# Ranking mutations in a minibinder against an Rpn family nuclease

The target is a bacterial Rpn family recombination-promoting nuclease/putative transposase, possibly a single domain of it.

Target sequence: MANKTNTIQELNLADSFLFGKVMRDTEICRMVLEKILNVPIKKAEFPVTKKFTDIAPDSGDIRLDACINDEQETIYSVEMLCCKDEELLKKARYFQCNIDSDIILSGKRCTKLKKSYIIFICTFDPFSDGRHIYTFENRCLEDLSLTLGDETTEIFLSTKGKKDDVDDEIKDFLAYIENSTDACAQQTSSQLVKAIHKRVTEIKLDKDMEPQYMNLSQMQGGI

Starting binder sequence: MSKKLQKFFYKLLYYLYMGRVDTKEAVIIAKEFFEENNVPLSERKEFEKKMKKNAYSKVSLDQ

The predicted pose of the binder on its target:
Amino acid sequence: MANKTNTIQELNLADSFLFGKVMRDTEICRMVLEKILNVPIKKAEFPVTKKFTDIAPDSGDIRLDACINDEQETIYSVEMLCCKDEELLKKARYFQCNIDSDIILSGKRCTKLKKSYIIFICTFDPFSDGRHIYTFENRCLEDLSLTLGDETTEIFLSTKGKKDDVDDEIKDFLAYIENSTDACAQQTSSQLVKAIHKRVTEIKLDKDMEPQYMNLSQMQGGI
Amino acid sequence: MSKKLQKFFYKLLYYLYMGRVDTKEAVIIAKEFFEENNVPLSERKEFEKKMKKNAYSKVSLDQ
Repeated sequence: MANKTNTIQELNLADSFLFGKVMRDTEICRMVLEKILNVPIKKAEFPVTKKFTDIAPDSGDIRLDACINDEQETIYSVEMLCCKDEELLKKARYFQCNIDSDIILSGKRCTKLKKSYIIFICTFDPFSDGRHIYTFENRCLEDLSLTLGDETTEIFLSTKGKKDDVDDEIKDFLAYIENSTDACAQQTSSQLVKAIHKRVTEIKLDKDMEPQYMNLSQMQGGI
Repeated sequence: MSKKLQKFFYKLLYYLYMGRVDTKEAVIIAKEFFEENNVPLSERKEFEKKMKKNAYSKVSLDQ
């Protein structure tokens, strides 16, 4: 049975509230994405919008425009998941639809669809293959070396991986997700984890955050 | 506040708590909703008061 907490002090990064607050720090978000994707990212930006309904009300916890070498060409959607459900894989398809619809409904042509990554960080193994990372892209069935080139990618990370399929910094990040403590942060040499933990600590000391967390719990319980 | 405005308030507050929008984005979104739905000034002020109370931040939604 998973532990439930009524205070922000006991939260791990796996909690969507804490994850969302941490990832709004654009430098931390940039560092996380660089590590997951193993590509340089120069700058991370959140999209600016005038309408709530237009900015993807169900597009995941975090959605970014990010620059690589000063171009805003890639959209990232990141969600932290603590429970596997039957909707997970079709939720990924739904998120892609939301991203693309925002562009098309604003009157743009399909050539303006941006490269996109849909990323789930799971505290379970979504495919039961023991991996820390699963990367999906469309490929030709008759020749798997031939990619479709539609610029869509889905990535699933698992804190429950057992295979030696990622580097130590990713392993340390995934371990921190479920054990977001001073002790865990002190035992790693990962600069990413140390930066994340510094931000987690700042959030837990912010007098405005505990009331927001408690109000969120009441909102979810009052449905 | 009207039923439609209350549902919008709840959704916007949820997104603000979850980090899906920041305070600047929340202000922009609310202003657009007020204009599109012809929200009376008194309800805009009530909305801002409730948002400020629940967000514990310097959220300012111009009247």

All structures and outcomes here are computed predictions, and none has been confirmed by experiment.

## Step 1: Y17M

Y17M replaces an aromatic ring in the binder's first helix with a flexible side chain. The starting design cannot be placed reliably on the target, so the contacts of Y17 are unknown. The variant ranks lower. Its placement is also uncertain, leaving no contacts to explain the loss, and the start remains the working design.

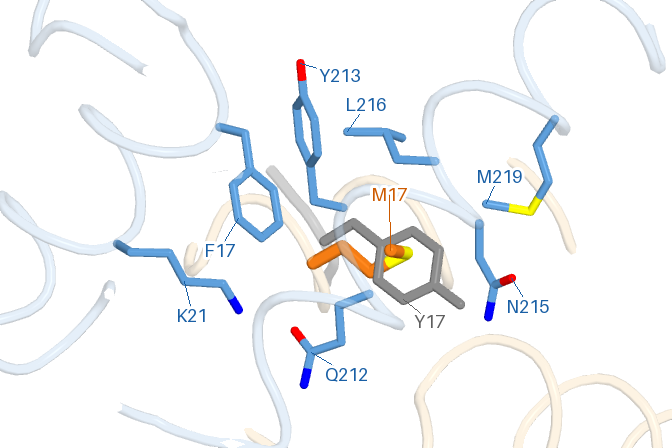
Y17M near target Q212, N215, L216 and M219, with the old side chain in gray, the new one in orange and target residues in blue. In every panel, a dashed line is a polar contact in that particular model; some don't hold up in repeat predictions, and the text doesn't count them.

## Step 2: Y10K and Y17M

Y17M is now paired with Y10K, which adds a positive charge to helix 1. Neither tyrosine has known partners. Predicted binding is reduced, and again no dependable pose emerges. Because Y17M ranks lower by itself, the effect of Y10K is unclear. Neither mutation is kept.

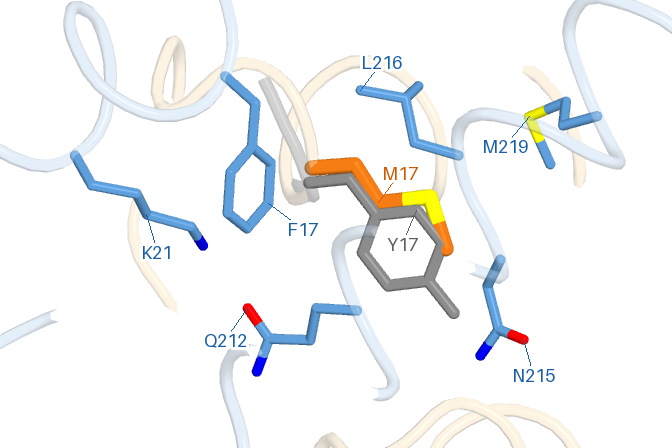
Y17M in the double mutant, with target F17, K21, N215 and M219.

## Step 3: R20K

R20K exchanges one positive side chain for another in the loop after helix 1, where the arginine has no reliable contacts to compare. Predicted binding is essentially unchanged. The lysine is modelled against target L64 and forms a salt bridge with target E79, but these plausible contacts bring no clear advantage. The working design keeps R20.

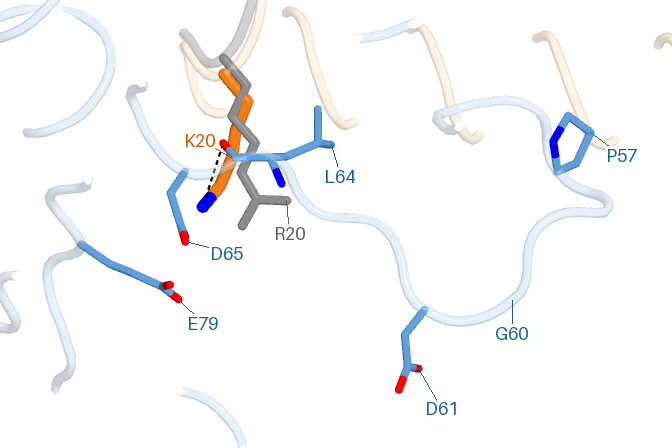
R20K with target D61, L64, D65 and E79.

## Step 4: K11Y and E36Y

Two charged binder residues with no established partners become tyrosines: K11 in helix 1 and E36 in helix 2. The result is a large predicted gain, and this variant becomes the working design.

The binder now has a defined pose, with Y11 resting on target I55 and P57, and Y36 on target F52. Aromatic rings probably suit this hydrophobic target loop better than charges, which are costly to remove from water. The step does not separate the two contributions.

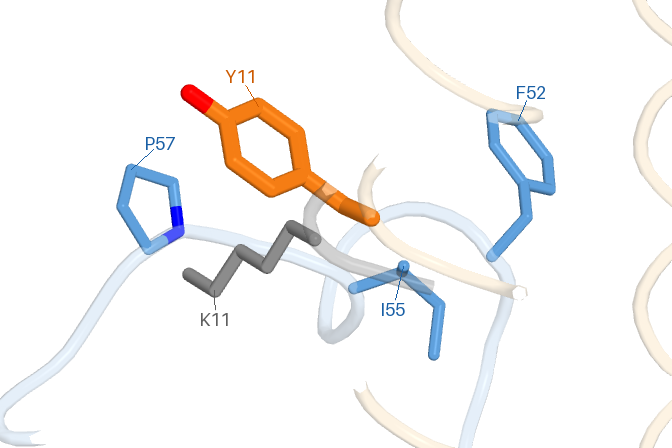
K11Y beside target F52, I55 and P57.

## Step 5: A55V

A55V enlarges a loop residue near the binder's C terminus. The alanine nestles against target D208, P211 and Q212, and its backbone hydrogen-bonds to Q212. The mutation is predicted to destabilize the complex greatly and is dropped.

Valine only grazes target Q212, and the neighbouring binder residue Y56 loses its hydrogen bonds to target K21 and Q212. A branched side chain seems too bulky to let the loop lie against the target helix.

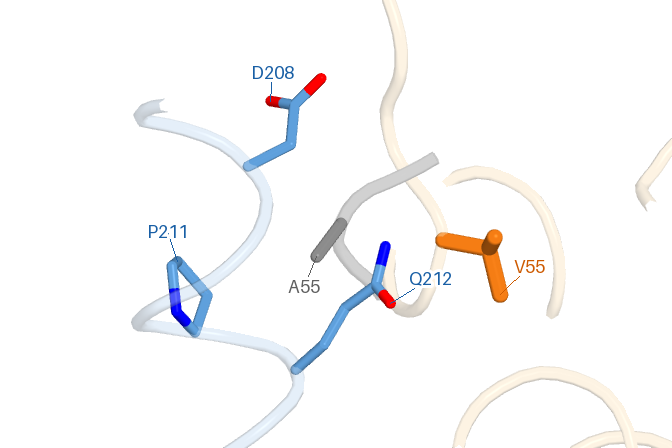
A55V with target D208, P211 and Q212.

## Step 6: F8I and E32I

Isoleucine replaces both F8 in helix 1, which leans on target F52 and I55, and E32 in helix 2, which skims target K50, K51 and F52. The pair ranks far worse and is set aside. No reliable pose remains. Losing the ring beside the hydrophobic loop is a plausible cause, though E32I may also be responsible.

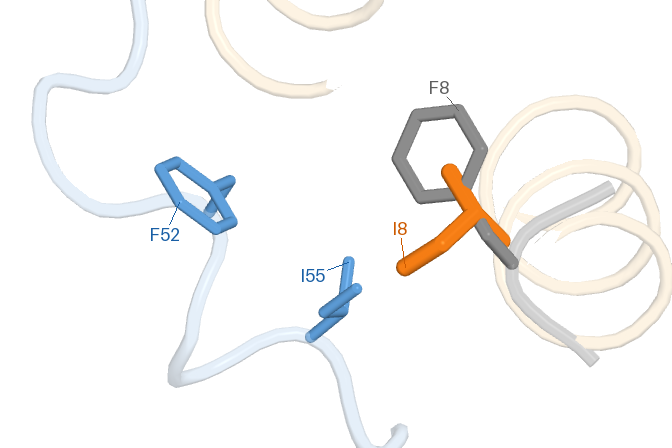
F8I next to target F52 and I55.

## Step 7: D22E and N54Y

D22E lengthens a binder loop residue that forms a salt bridge with target R24. N54Y enlarges a helix 3 residue that lightly touches target Q212 and N215. Together they give a predicted loss, so the working design stands.

Y54 lies against target N215 and M219, while E22 has no lasting partner. The binder also shifts: its Y10 moves from target M219 to L216, and its Y14 leaves M219. The new packing apparently fails to offset the lost salt bridge and the rearrangement.

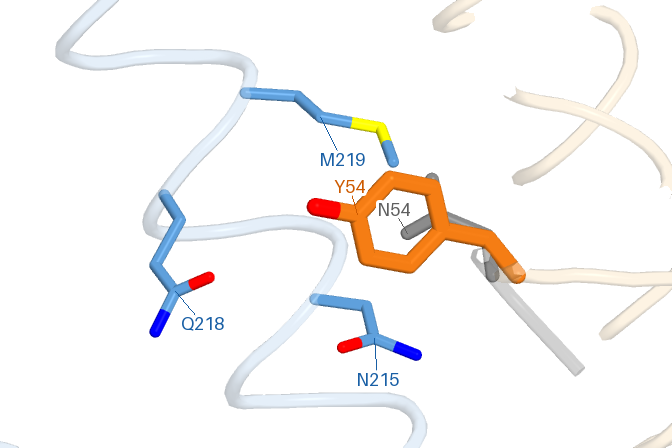
N54Y with target N215, Q218 and M219, the old binder overlaid on the new pose.

## Step 8: L16F

L16F puts a larger, stiffer side chain into helix 1, where the leucine's backbone hydrogen-bonds to target K21. Predicted binding is sharply reduced, and leucine stays. The variant cannot be positioned with confidence, so the cause is uncertain. The ring may crowd its surroundings and keep the backbone from approaching the target.

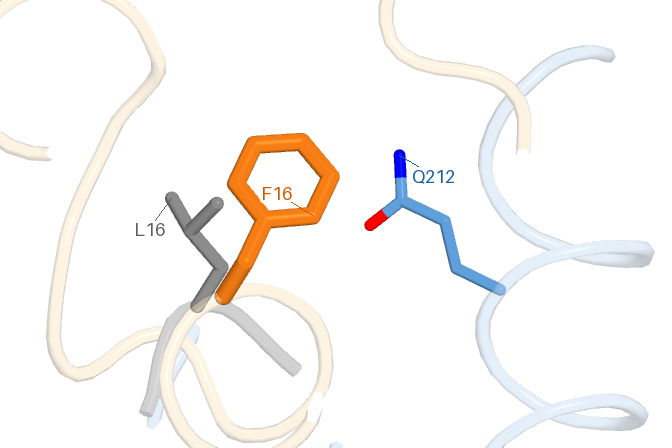
L16F near target Q212.

## Step 9: A55R

A55R places a long, charged side chain where the binder's alanine meets target D208, P211 and Q212. This variant ranks lower and is not carried forward.

Although arginine could in principle pair with target D208, it makes no persistent contact. The pose moves, separating binder F8 from target I55 and binder Y17 from target N215. Taken with A55V, this suggests that the site has room only for a small residue.

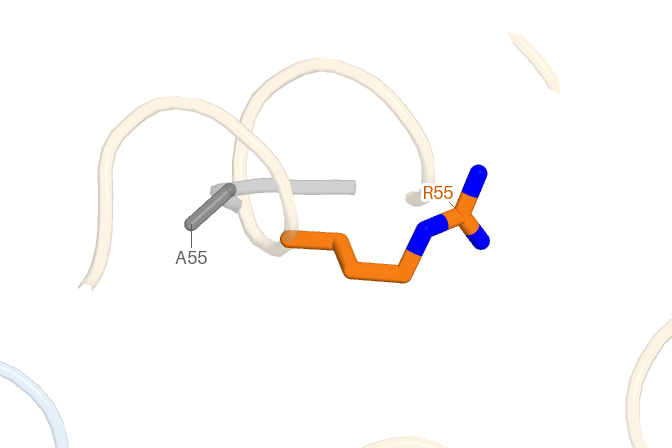
A55R with the old binder overlaid on the new pose and no target residue near enough to draw.

## Step 10: L12Y and D22E

L12Y alters a helix 1 residue that touches target I55, while D22E again lengthens the partner of target R24. A large predicted loss follows, and both mutations are discarded. There is no trustworthy pose to inspect. The milder loss with D22E in step 7 hints that tyrosine fits poorly at binder position 12, but neither mutation is tested alone.

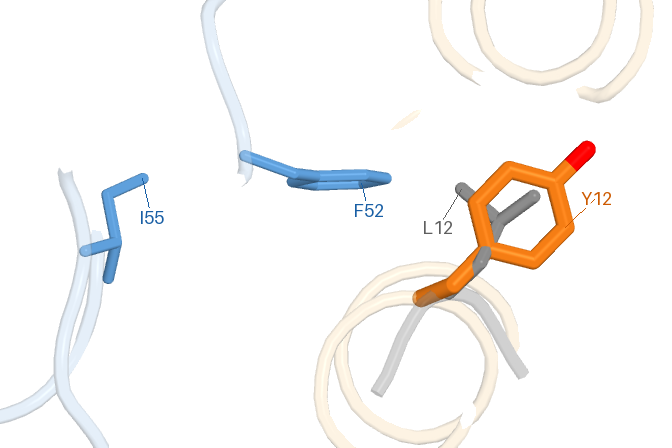
L12Y beside target F52 and I55.

## Step 11: E25Q

E25Q removes a charge from helix 2 while preserving the side chain's shape. The glutamate forms a salt bridge with target R24 and rests on target V48. Predicted binding is improved, and Q25 joins the working design.

Glutamine keeps the V48 contact and hydrogen-bonds to both R24 and the backbone of target F46. Its amide can donate as well as accept hydrogen bonds, which probably suits this site better than a carboxylate. Elsewhere, binder I29 reaches target V48, and binder Y15 trades target D54 and I55 for F52.

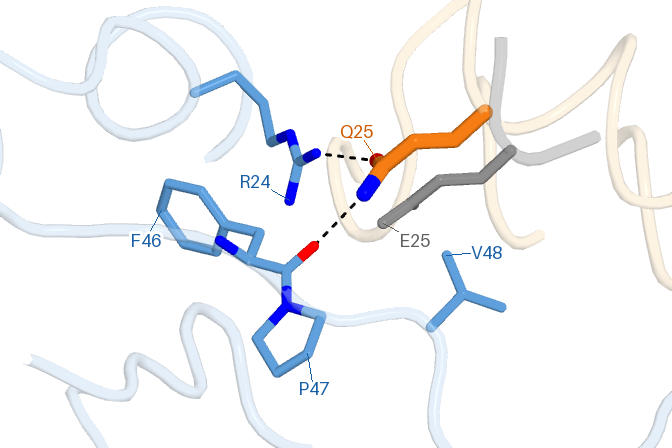
E25Q with target R24, F46, P47 and V48.

## Step 12: G19D and Y36L

G19D adds an acidic side chain to a binder loop glycine that brushes target G20, R24 and D65. Y36L removes a helix 2 ring that now sits on target T53. The combination is predicted to destabilize the complex and is not kept.

The backbone of D19 hydrogen-bonds to target R24, and L36 meets target F52. However, the binder shifts, and its L16 loses the backbone hydrogen bond to target K21. The turn may need glycine's flexibility, although the two mutations cannot be judged separately.

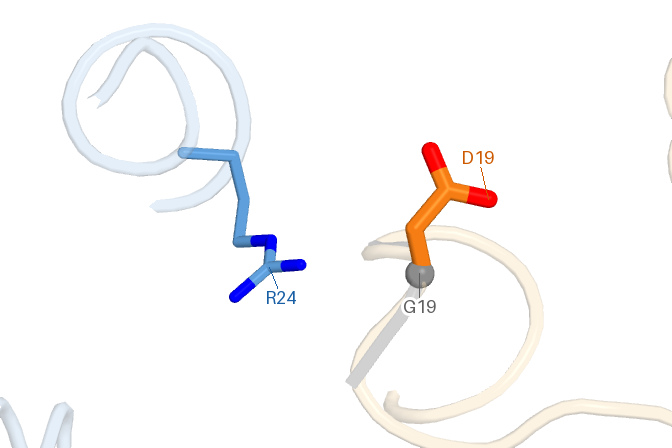
G19D and target R24, with the old binder superimposed on the new pose.

## Step 13: M18R and D22S

M18R introduces a charge at the end of helix 1, where methionine contacts target L216. D22S shortens a loop residue that by now only grazes target R24. The variant ranks worse, leaving the working design as it is.

R18 still touches L216, and S22 remains at the edge of R24, but binder Q25 and I29 both lose target V48. That loss, or a charge placed beside a leucine, could explain the result.

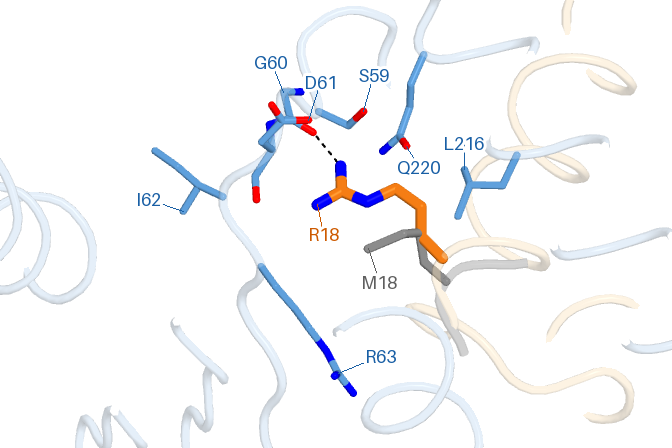
M18R with target D61, R63, L216 and Q220.

## Step 14: Y36E and Y56I

Y36E restores the starting glutamate in helix 2, where tyrosine touches target T53. Y56I replaces a loop tyrosine that lies against target Q212 and hydrogen-bonds to it and to target K21. The pair ranks higher and becomes the working design.

E36 has no consistent partner, and I56 only skims target D208 and Q212, so their own contacts do not explain the gain. The benefit may be indirect, since binder L12, Y14 and D22 now settle against target F52, P57 and R24, respectively. Tyrosine at position 36 is evidently dispensable in this background.

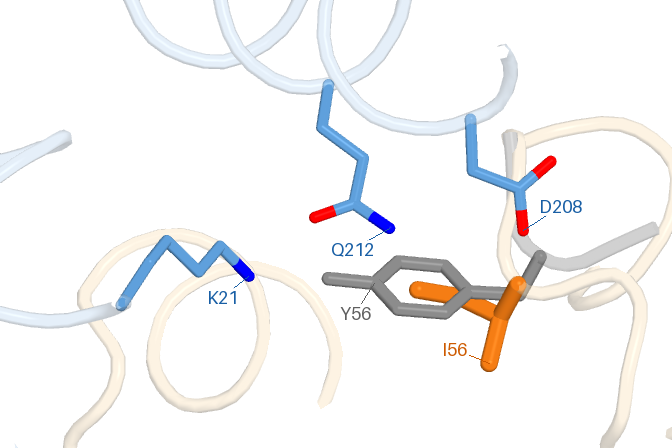
Y56I near target K21, D208 and Q212.

## Step 15: L16P

L16P changes the helix 1 residue whose backbone hydrogen-bonds to target K21. It ranks far lower, and the working design retains leucine. No dependable pose is found. Proline lacks the amide hydrogen that helps hold a helix together, so it probably distorts this segment. Together with L16F, this suggests that the site depends on a precise local shape.

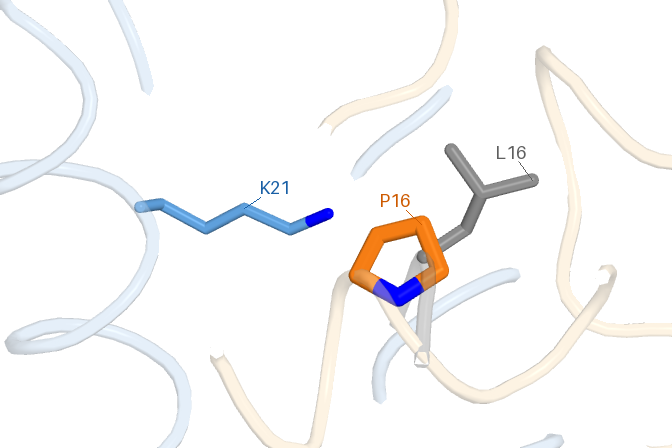
L16P and target K21, with the variant overlaid on the earlier design's pose.

## The highest-ranked design

The best design carries K11Y, E25Q and Y56I. It ranks far above the start, and its interface is predicted with confidence.

Final binder sequence: MSKKLQKFFYYLLYYLYMGRVDTKQAVIIAKEFFEENNVPLSERKEFEKKMKKNAISKVSLDQ

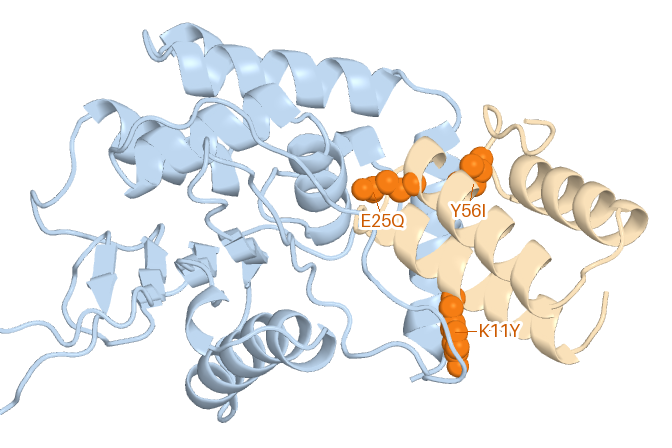
The whole final complex, with the target in pale blue, the binder in pale orange and side chains that differ from the start as orange spheres.

## What this target wants from a binder

The predictions favor an aromatic, hydrophobic first helix that spans two target patches. Binder F8, Y11, L12 and Y15 gather around target F52, while binder Y10, L13, Y14, Y17 and M18 cover the helical surface around target L216 and M219. From helix 2, I28 and I29 add nonpolar contacts with target V48 and F52, respectively.

Around target R24, polar partners are favored: an aspartate at binder position 22 for the salt bridge, and a neutral amide at 25 that also reaches the backbone of target F46. Binder R20 hydrogen-bonds to the target backbone at S59 and D61. Near target D208, the predictions favor a small alanine at binder position 55, with S57 supplying hydrogen bonds and isoleucine accepted between them.

The clearest things to avoid are larger residues at binder position 55 and phenylalanine or proline at 16. Methionine at 17 also ranks lower in the starting background. Mutations at 8, 12, 18, 19 and 22 deserve caution too, though their predicted losses come only from paired changes.